Engineer: A lysine juts from a loop beside an exposed strand on our target, a bacterial flavin reductase like domain-containing protein. The binder is a nanobody, and both chains are numbered sequentially, without an antibody scheme.

Target: MRKNFGPKSWLYPMPVLIIATYNEDKTADAMNAAWGAISQSNHISICVSAGHKTTQNILARKAFTVSMADAAHVVACDYVGVVSGNNEPNKMEKAGFHTTPSEFVDAPVIDELPMTLDCRLVSYDEETGRLVGEIVNVSAKEEVLSENGKIDPQKWQPITFDPVNSTYLVLGEKVGNAFKDGMTLK

Starting nanobody: QVQLAETGGGLVQPGGARTLSCAASESVSSFRVLGWYRQAPGKPRELVAEIKSDGSIKYGDSLKGRFTISRDNAANTVNLQMNNLAPEDTALYYCNALLERSGAIYAYWGQGTQVTVSS

Folding the sequences together gives this model.
């Protein structure tokens, strides 16, 4: 038997994206977004409201970074999503976030978050809130790399958003090999 | 689809001058923002100058007033006059535009034109 819930914006898994930008005075700001995905080769799409400070900063500087939230920083990552930099000028300090300028775009990289996308603005749709960025670089701290230099999510526990229960969950164990396991049915 | 085409790059002696020009496939008066960025190897792409639809202009912090941006509606170009060029100005220079259309803002970039300053 199947239960119907009506129209809901529910999807599993959902990302927890930390978007960092520079304000006009070159101070850093960050927000938390879950409505995002890779939408074409080296492009990311994220829903951000037209009135959000992050949207204003991106339109001014045509740049932003996206970092993946993790279990070690869940409180900080949630905090930047529940307060506005307009209302809390010490937001980044209270989150315990430090930043370094990106080598690729005019945007800050959050030092505490181990994997970051450096993005240039492609477009923003004011009616839908759809932001599209081009990923010009991906970086990761050495502590989250396997011995052969690949990013290993088992080393840093990136988190996913549970929109049904309003919680954060870690990724589980490897359960298969993409592009290979399906070949067993040929 | 908006296209931006840069011209005017090349080899320049230190202390020299050069004008870069960007031709747009749409009227330059229709863009929300038009500008120039540059990227040296191993460095981020940085703002050189931009001009907004209201005529206001912003320059990059490192340029010491040596560069001037202008919009030429008759030629349908946005131009960058560069004076007293130095080796640190060597970079790939990109034309950039923001176009507002049908409720969306689109960013466009040219392919870039190389400016090389050497003695």
């Amino acid at each position: 038997m199947r239960k119907n819930f009506g129209p809901k914006s529910w999807l599993y898994p959902m990302p927890v994206l930390i978007i960092a930008t520079y304000n006009e005075d070159k101070t850093a700001d960050a927000m938390n977004a879950a409505w995002g995905a890779i939408s074409q080769s080296n492009h990311i799409s994220i829903c951000v409201s037209a009135g959000h400070k992050t949207t204003q900063n991106i339109l001014a500087r045509k740049a932003f970074t996206v970092s993946m939230a993790d279990a070690a920083h869940v409180v900080a990552c949630d905090y930047v999503g529940v307060v506005s930099g307009n209302n809390e000028p010490n937001k980044m300090e209270k989150a315990g976030f430090h930043t370094t300028p990106s080598e690729f775009v005019d945007a800050p990289v959050i030092d505490e978050l181990p994997m970051t996308l450096d993005c240039r603005l492609v477009s923003y749709d004011e009616e839908t809130g759809r932001l599209v960025g081009e990923i010009v670089n991906v970086s990761a701290k050495e502590e989250v790399l396997s011995e052969n230099g690949k990013i290993d999510p088992q080393k840093w526990q990136p988190i996913t958003f549970d929109p049904v229960n309003s919680t954060y969950l870690v990724l589980g164990e490897k359960v298969g090999n993409a592009f290979k396991d399906g070949m067993t049915l040929k | 689809q908006v296209q931006l085409a840069e011209t005017g790059g090349g080899l320049v002696q230190p202390g020299g001058a050069r004008t870069l020009s960007c031709a747009a496939s749409e009227s330059v008066s229709s863009f929300r923002v038009l500008g120039w960025y540059r990227q040296a190897p191993g460095k981020p792409r940085e703002l050189v100058a931009e001009i907004k639809s209201d005529g206001s202009i912003k320059y990059g912090d490192s340029l010491k007033g040596r560069f001037t941006i202008s919009r030429d509606n008759a030629a349908n170009t946005v131009n960058l006059q560069m004076n007293n060029l130095a080796p640190e100005d060597t970079a790939l220079y990109y034309c950039n535009a923001l176009l507002e259309r049908s409720g969306a803002i689109y960013a466009y970039w040219g392919q870039g034109t190389q400016v090389t300053v050497s003695s």

How do they meet?

Analyst: That lysine, target K62, forms a salt bridge with binder E50 and lies against binder L98. CDR3 runs along the strand, with binder G103, I105 and A107 making backbone hydrogen bonds to target E126, Y124 and V122. All structures here, and all verdicts on binding, are computed rather than measured. Each mutant is compared with the parent, the best design so far.

Engineer: True or false: swapping V33S and A107N together would cost the binder some predicted binding.

Analyst: True, binding is predicted to drop. In the parent, V33 in CDR1 grazes target K62, and A107 rests on target L121 and V122. The mutant has no reliable pose, so neither swap can be singled out. The parent stays.

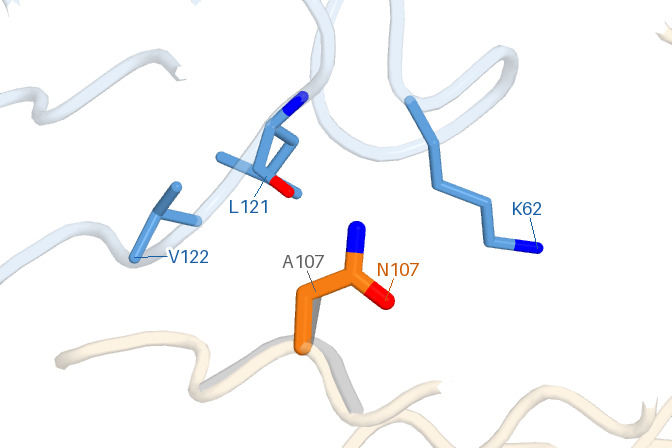
A107N laid onto the earlier pose near target K62, L121 and V122, with the old side chain gray, the new one orange and target residues blue. In every panel, a dashed line is a polar contact in that particular model; only those that persist from model to model count as bonds in the text.

Engineer: Does L34I make it bind better?

Analyst: Yes, predicted binding goes up. Neither side chain at this CDR1 position steadily touches the target, but binder I105 gains contact with target E126. The branched isoleucine may adjust how the loops sit. L34I is kept.

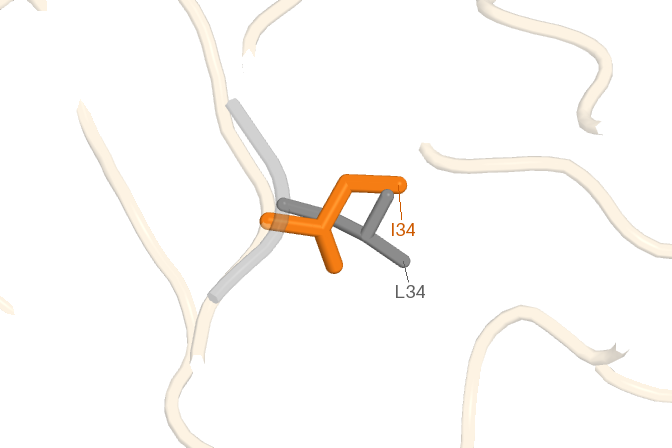
L34I, with no target residue close enough to draw.

Engineer: Does A104I make this a weaker binder?

Analyst: No, a stronger one by prediction. Both residues lie against target D125. Isoleucine may cover more surface, and its branching suits an extended backbone, though the contacts alone don't explain the gain. It joins the parent.

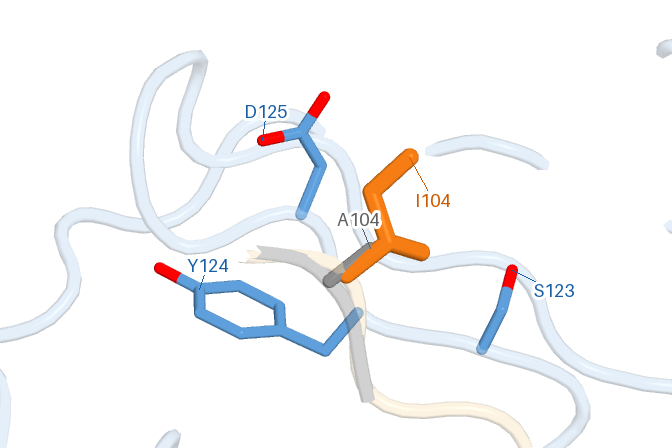
A104I beside target S123, Y124 and D125.

Engineer: For E100K with A107N, which way does binding move?

Analyst: Sharply upward in the prediction. Binder E100 faced the like charge of target E126, whereas lysine forms a salt bridge with it. N107 keeps alanine's contacts, reaches target K62 and adds a hydrogen bond to the backbone of target L121. Either swap could contribute, and both carry forward.

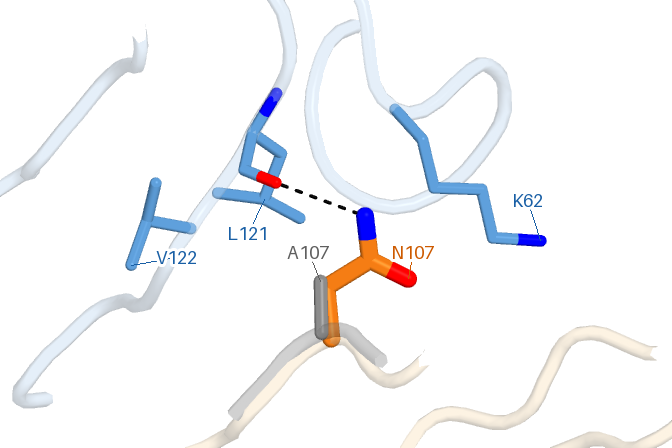
A107N with target K62, L121 and V122.

Engineer: Do E50L and K100S together do anything to binding?

Analyst: Yes, they are predicted to weaken it greatly, and no dependable pose emerges. Leucine and serine cannot make the salt bridges that E50 had with target K62 and K100 had with target E126. Losing them together is the likely cause. Both swaps are dropped.

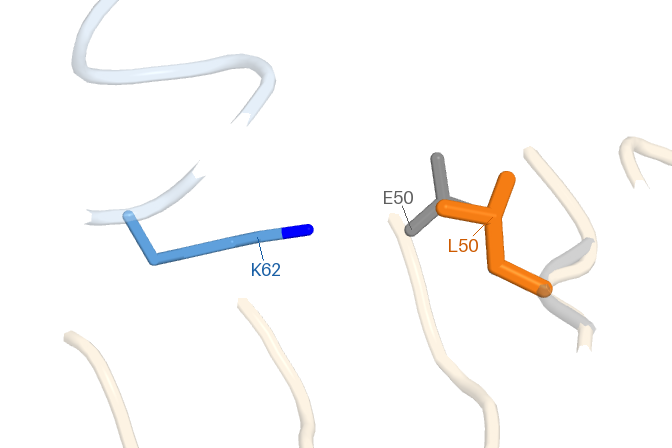
E50L laid onto the earlier pose near target K62.

Engineer: True or false: L98Y with I104V would cost some binding.

Analyst: True, the predicted loss is large. Y98 still touches target K62, adds L59 and L121, and hydrogen-bonds to the L59 backbone. V104 stays on target D125, and binder Y37 and N96 gain contacts with K62. These additions don't explain a loss, though the ring may crowd the lysine or valine may cover too little. The parent stands.

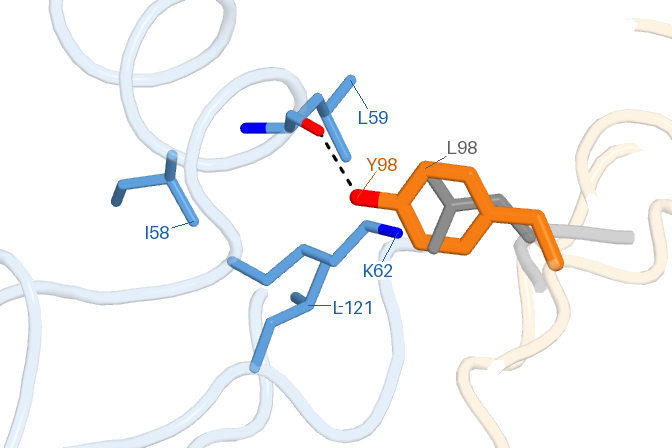
L98Y among target I58, L59, K62 and L121.

Engineer: Does V33W with Y106K improve binding?

Analyst: No, it is predicted to bind worse. Y106 lay against target S123, while lysine only skims V122 and S123. W33, for all its size, merely brushes target L59 and K62. Losing the ring's packing is plausible but unseparated from the other swap. Neither is kept.

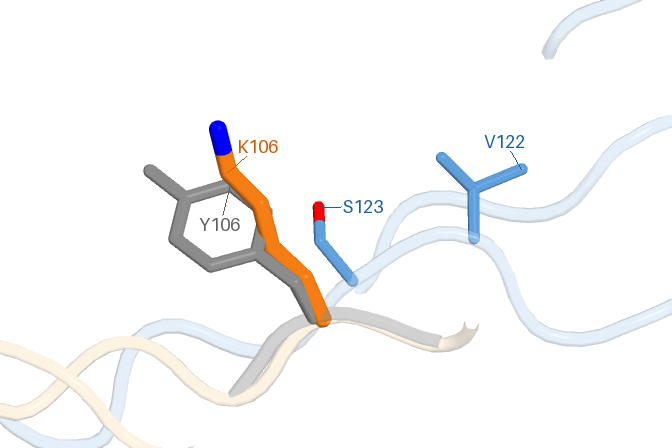
Y106K near target V122 and S123.

Engineer: Does N107F make it a weaker binder?

Analyst: Yes, much weaker by prediction, with no trustworthy pose. Asparagine sat against target K62, L121 and V122. Phenylalanine cannot make its side-chain hydrogen bond and is probably too bulky there. N107 stays.

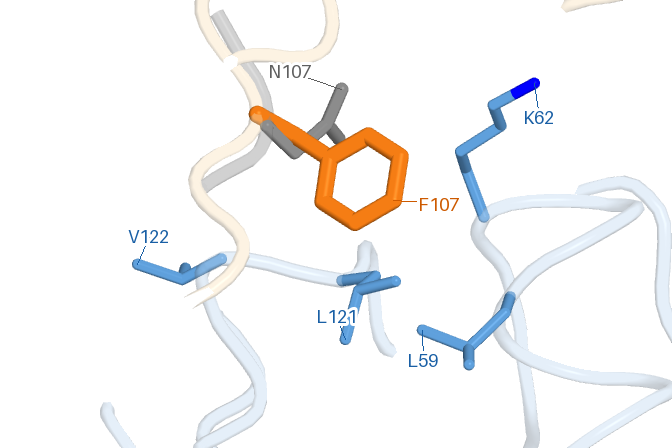
N107F with target L59, K62, L121 and V122.

Engineer: Which direction does L99V take binding?

Analyst: Neither, as predicted binding is about the same. Although this position is in CDR3, neither leucine nor valine makes lasting target contact, which may be why the swap is tolerated. The parent keeps L99.

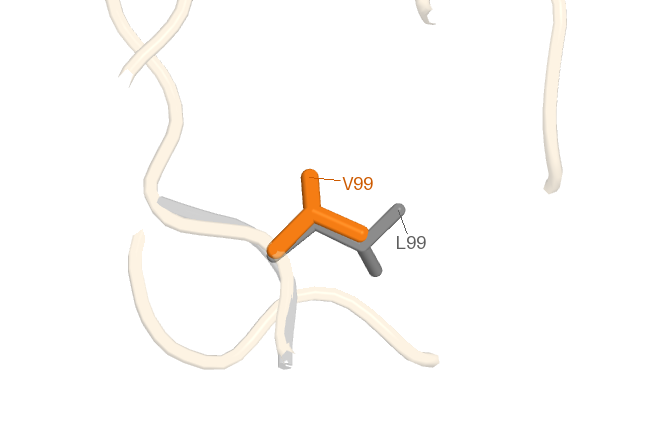
L99V, with no target residue near enough to show.

Engineer: Does K100Y with I105T affect binding at all?

Analyst: Yes, it is expected to weaken it. Y100 touches and hydrogen-bonds to target E126, but the salt bridge is gone. T105 retains target L59 and the backbone bond to Y124 while losing E126. The parent's bridge from binder R32 to E126 also goes, as does Y106's contact with target S123. A neutral hydrogen bond may be a poor substitute for charge pairing, though either swap could be responsible. Both are dropped.

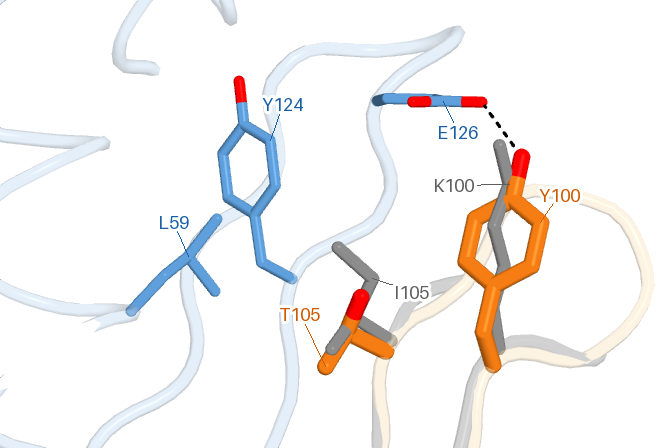
I105T and K100Y with target L59, Y124 and E126.

Engineer: True or false: N107L would give up some binding.

Analyst: True, predicted binding falls. Leucine still touches target K62 and L121 and keeps the backbone bond to V122, but loses the packing against V122 and the hydrogen bond to L121's backbone. Since it is close to asparagine in size, the polar amide seems to matter. The parent is unchanged.

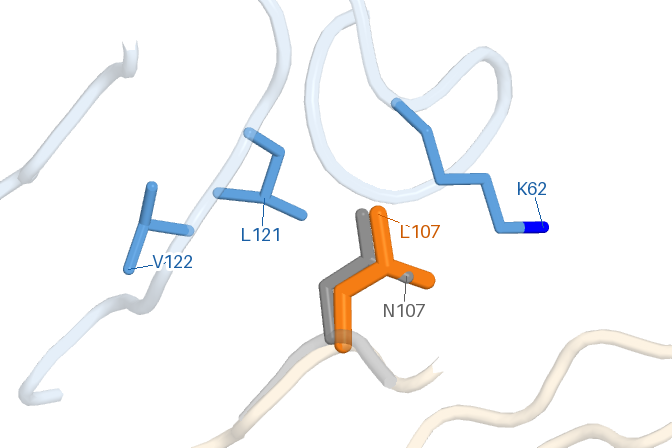
N107L beside target K62, L121 and V122.

Engineer: Does G103S with I105F bind better?

Analyst: No, predicted binding stays about level. S103 keeps the backbone bond to target E126, adds a hydrogen bond to D125 and touches E127. F105 holds target L59 and Y124 but loses E126. The binder's R32 bridge and L98's contact with target K62 also disappear. Gains and losses may cancel, and neither swap is adopted.

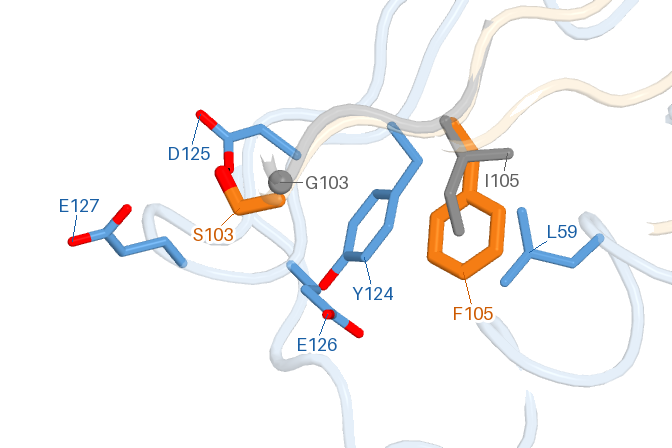
I105F and G103S with target L59, Y124, D125, E126 and E127.

Engineer: Is the mutant with V33E and N107S a weaker binder?

Analyst: No, it is predicted to be about equal. E33 turns a glancing contact with target K62 into a salt bridge. S107 stays against target L121 and V122 but gives up K62 and the hydrogen bond to L121, and the binder's R32 bridge is lost. The new charge pair may offset this. The parent stays.

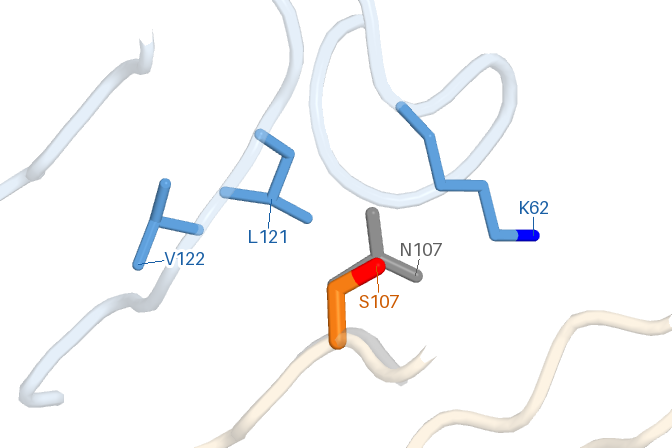
N107S near target K62, L121 and V122.

Engineer: For N96R with I104V, which way does binding go?

Analyst: Steeply downward in the prediction, and the pose is uncertain. Binder N96 lightly touched target K62, so arginine could bring positive charge against that lysine. But I104, which covered target D125, also shrinks, as it did in another poor mutant. The blame can't be divided, and both are discarded.

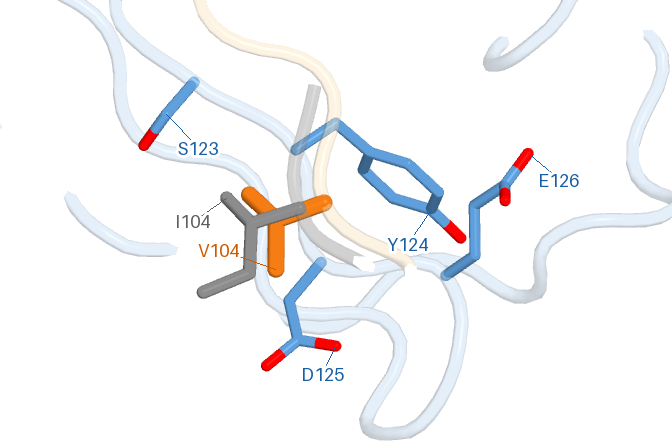
I104V laid onto the earlier pose near target S123, Y124, D125 and E126.

Engineer: Does K52F with G103S do anything to binding?

Analyst: Yes, it is predicted to strengthen it. Serine again preserves the backbone bond to target E126, hydrogen-bonds to D125 and touches E127. Position 52, in CDR2, has no steady target contact before or after. Serine offers the visible explanation, but an indirect effect of phenylalanine remains possible. Both enter the parent.

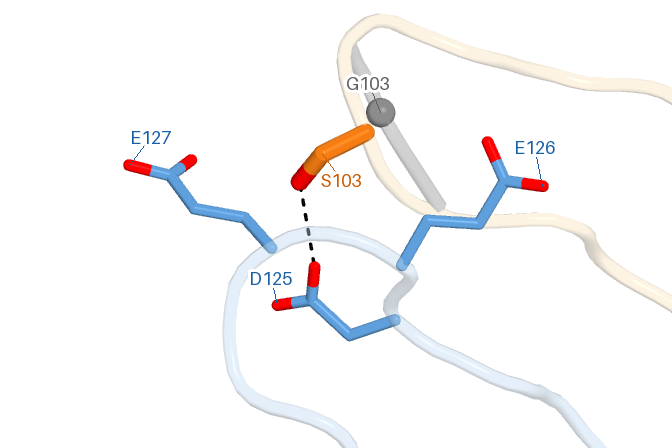
G103S with target D125, E126 and E127.

Engineer: True or false: K100E would cost some binding.

Analyst: True, binding is lost in the prediction. The salt bridge with target E126 reverts to a meeting of negative charges. This lone swap shows that lysine contributed to the earlier gain alongside A107N. K100 stays.

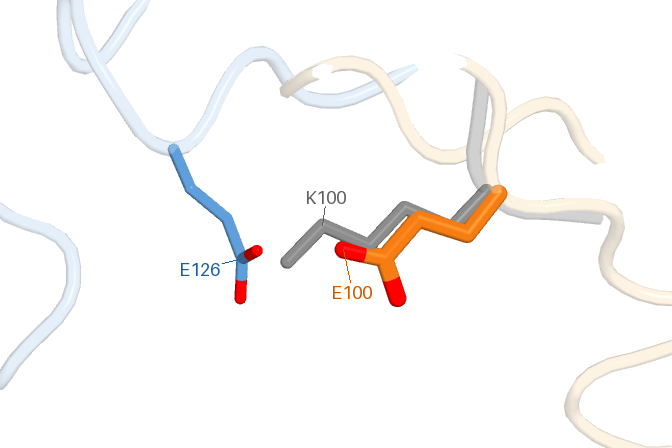
K100E beside target E126.

Engineer: Does E50W make it bind better?

Analyst: No, far worse by prediction. Tryptophan lies against target A60 and K62, and binder N96 gains packing and a hydrogen bond with K62, but the salt bridge is gone. Added contact apparently cannot replace the acid, and bulk may also hurt. E50 is retained.

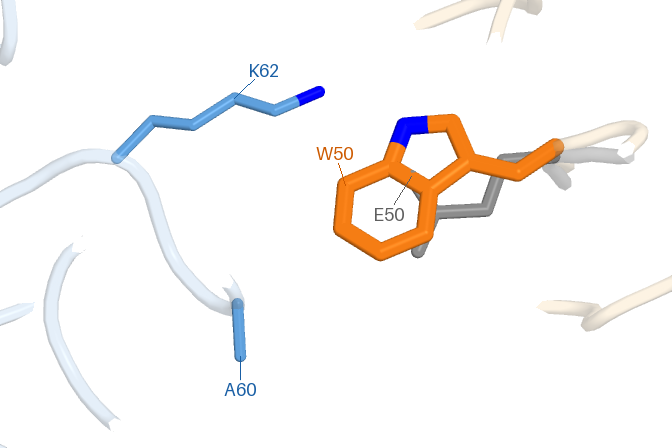
E50W with target A60 and K62.

Engineer: Does R32I weaken the binder?

Analyst: No, predicted binding is essentially unchanged. Arginine in CDR1 bridged to target E126, and isoleucine makes no steady contact. That bridge seems dispensable, perhaps because binder K100 already pairs with the same acid. The parent keeps R32.

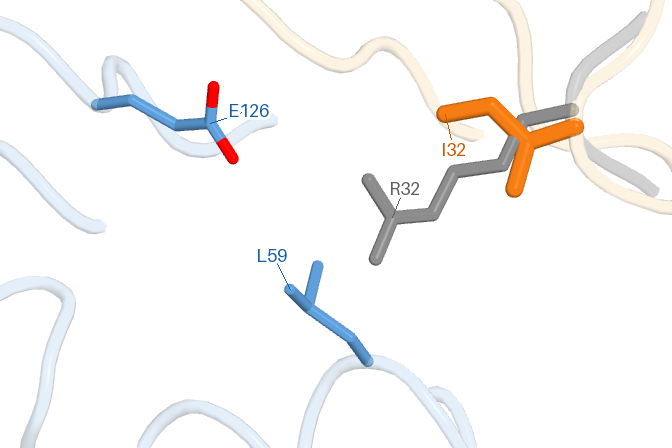
R32I near target L59 and E126.

Engineer: Which design comes out best overall?

Analyst: The one carrying L34I, K52F, E100K, G103S, A104I and A107N. It is predicted to bind far better than the start, with a confidently modelled interface.

Final nanobody: QVQLAETGGGLVQPGGARTLSCAASESVSSFRVIGWYRQAPGKPRELVAEIFSDGSIKYGDSLKGRFTISRDNAANTVNLQMNNLAPEDTALYYCNALLKRSSIIYNYWGQGTQVTVSS

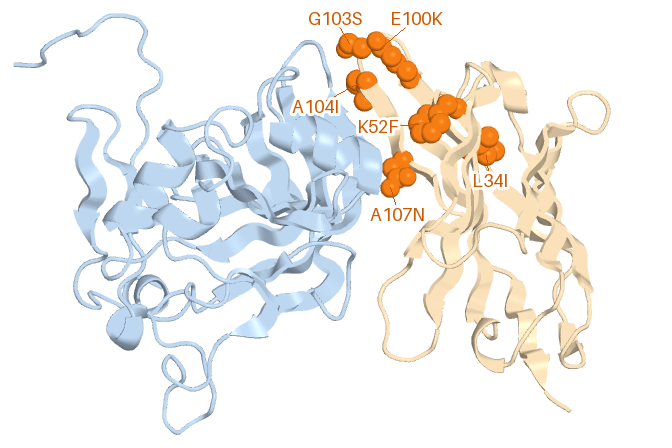
The whole final complex, with the target pale blue, the binder pale orange and side chains that differ from the start as orange spheres.

Engineer: So what does this target want from a binder?

Analyst: The predictions favor a CDR3 that pairs its backbone with target V122, Y124 and E126, flanked by complementary charges: binder E50 for target K62, and binder K100 for target E126. Along that strand they favor isoleucine over alanine at binder 104, and a compact, polar asparagine at 107 to reach the target's backbone. Isoleucine at 34 helps, apparently indirectly. Serine at 103, with F52, is also favored, while L98, I105 and Y106 look worth keeping, though these were only changed in pairs. Binder positions 32 and 99 tolerate the swaps tried.

The predictions disfavor an acid at binder 100, a large hydrophobic residue at 107, and trading E50 for hydrophobic bulk. Extra size or positive charge near target K62 also looks risky, since mutants with added contacts there can still be predicted to bind much worse.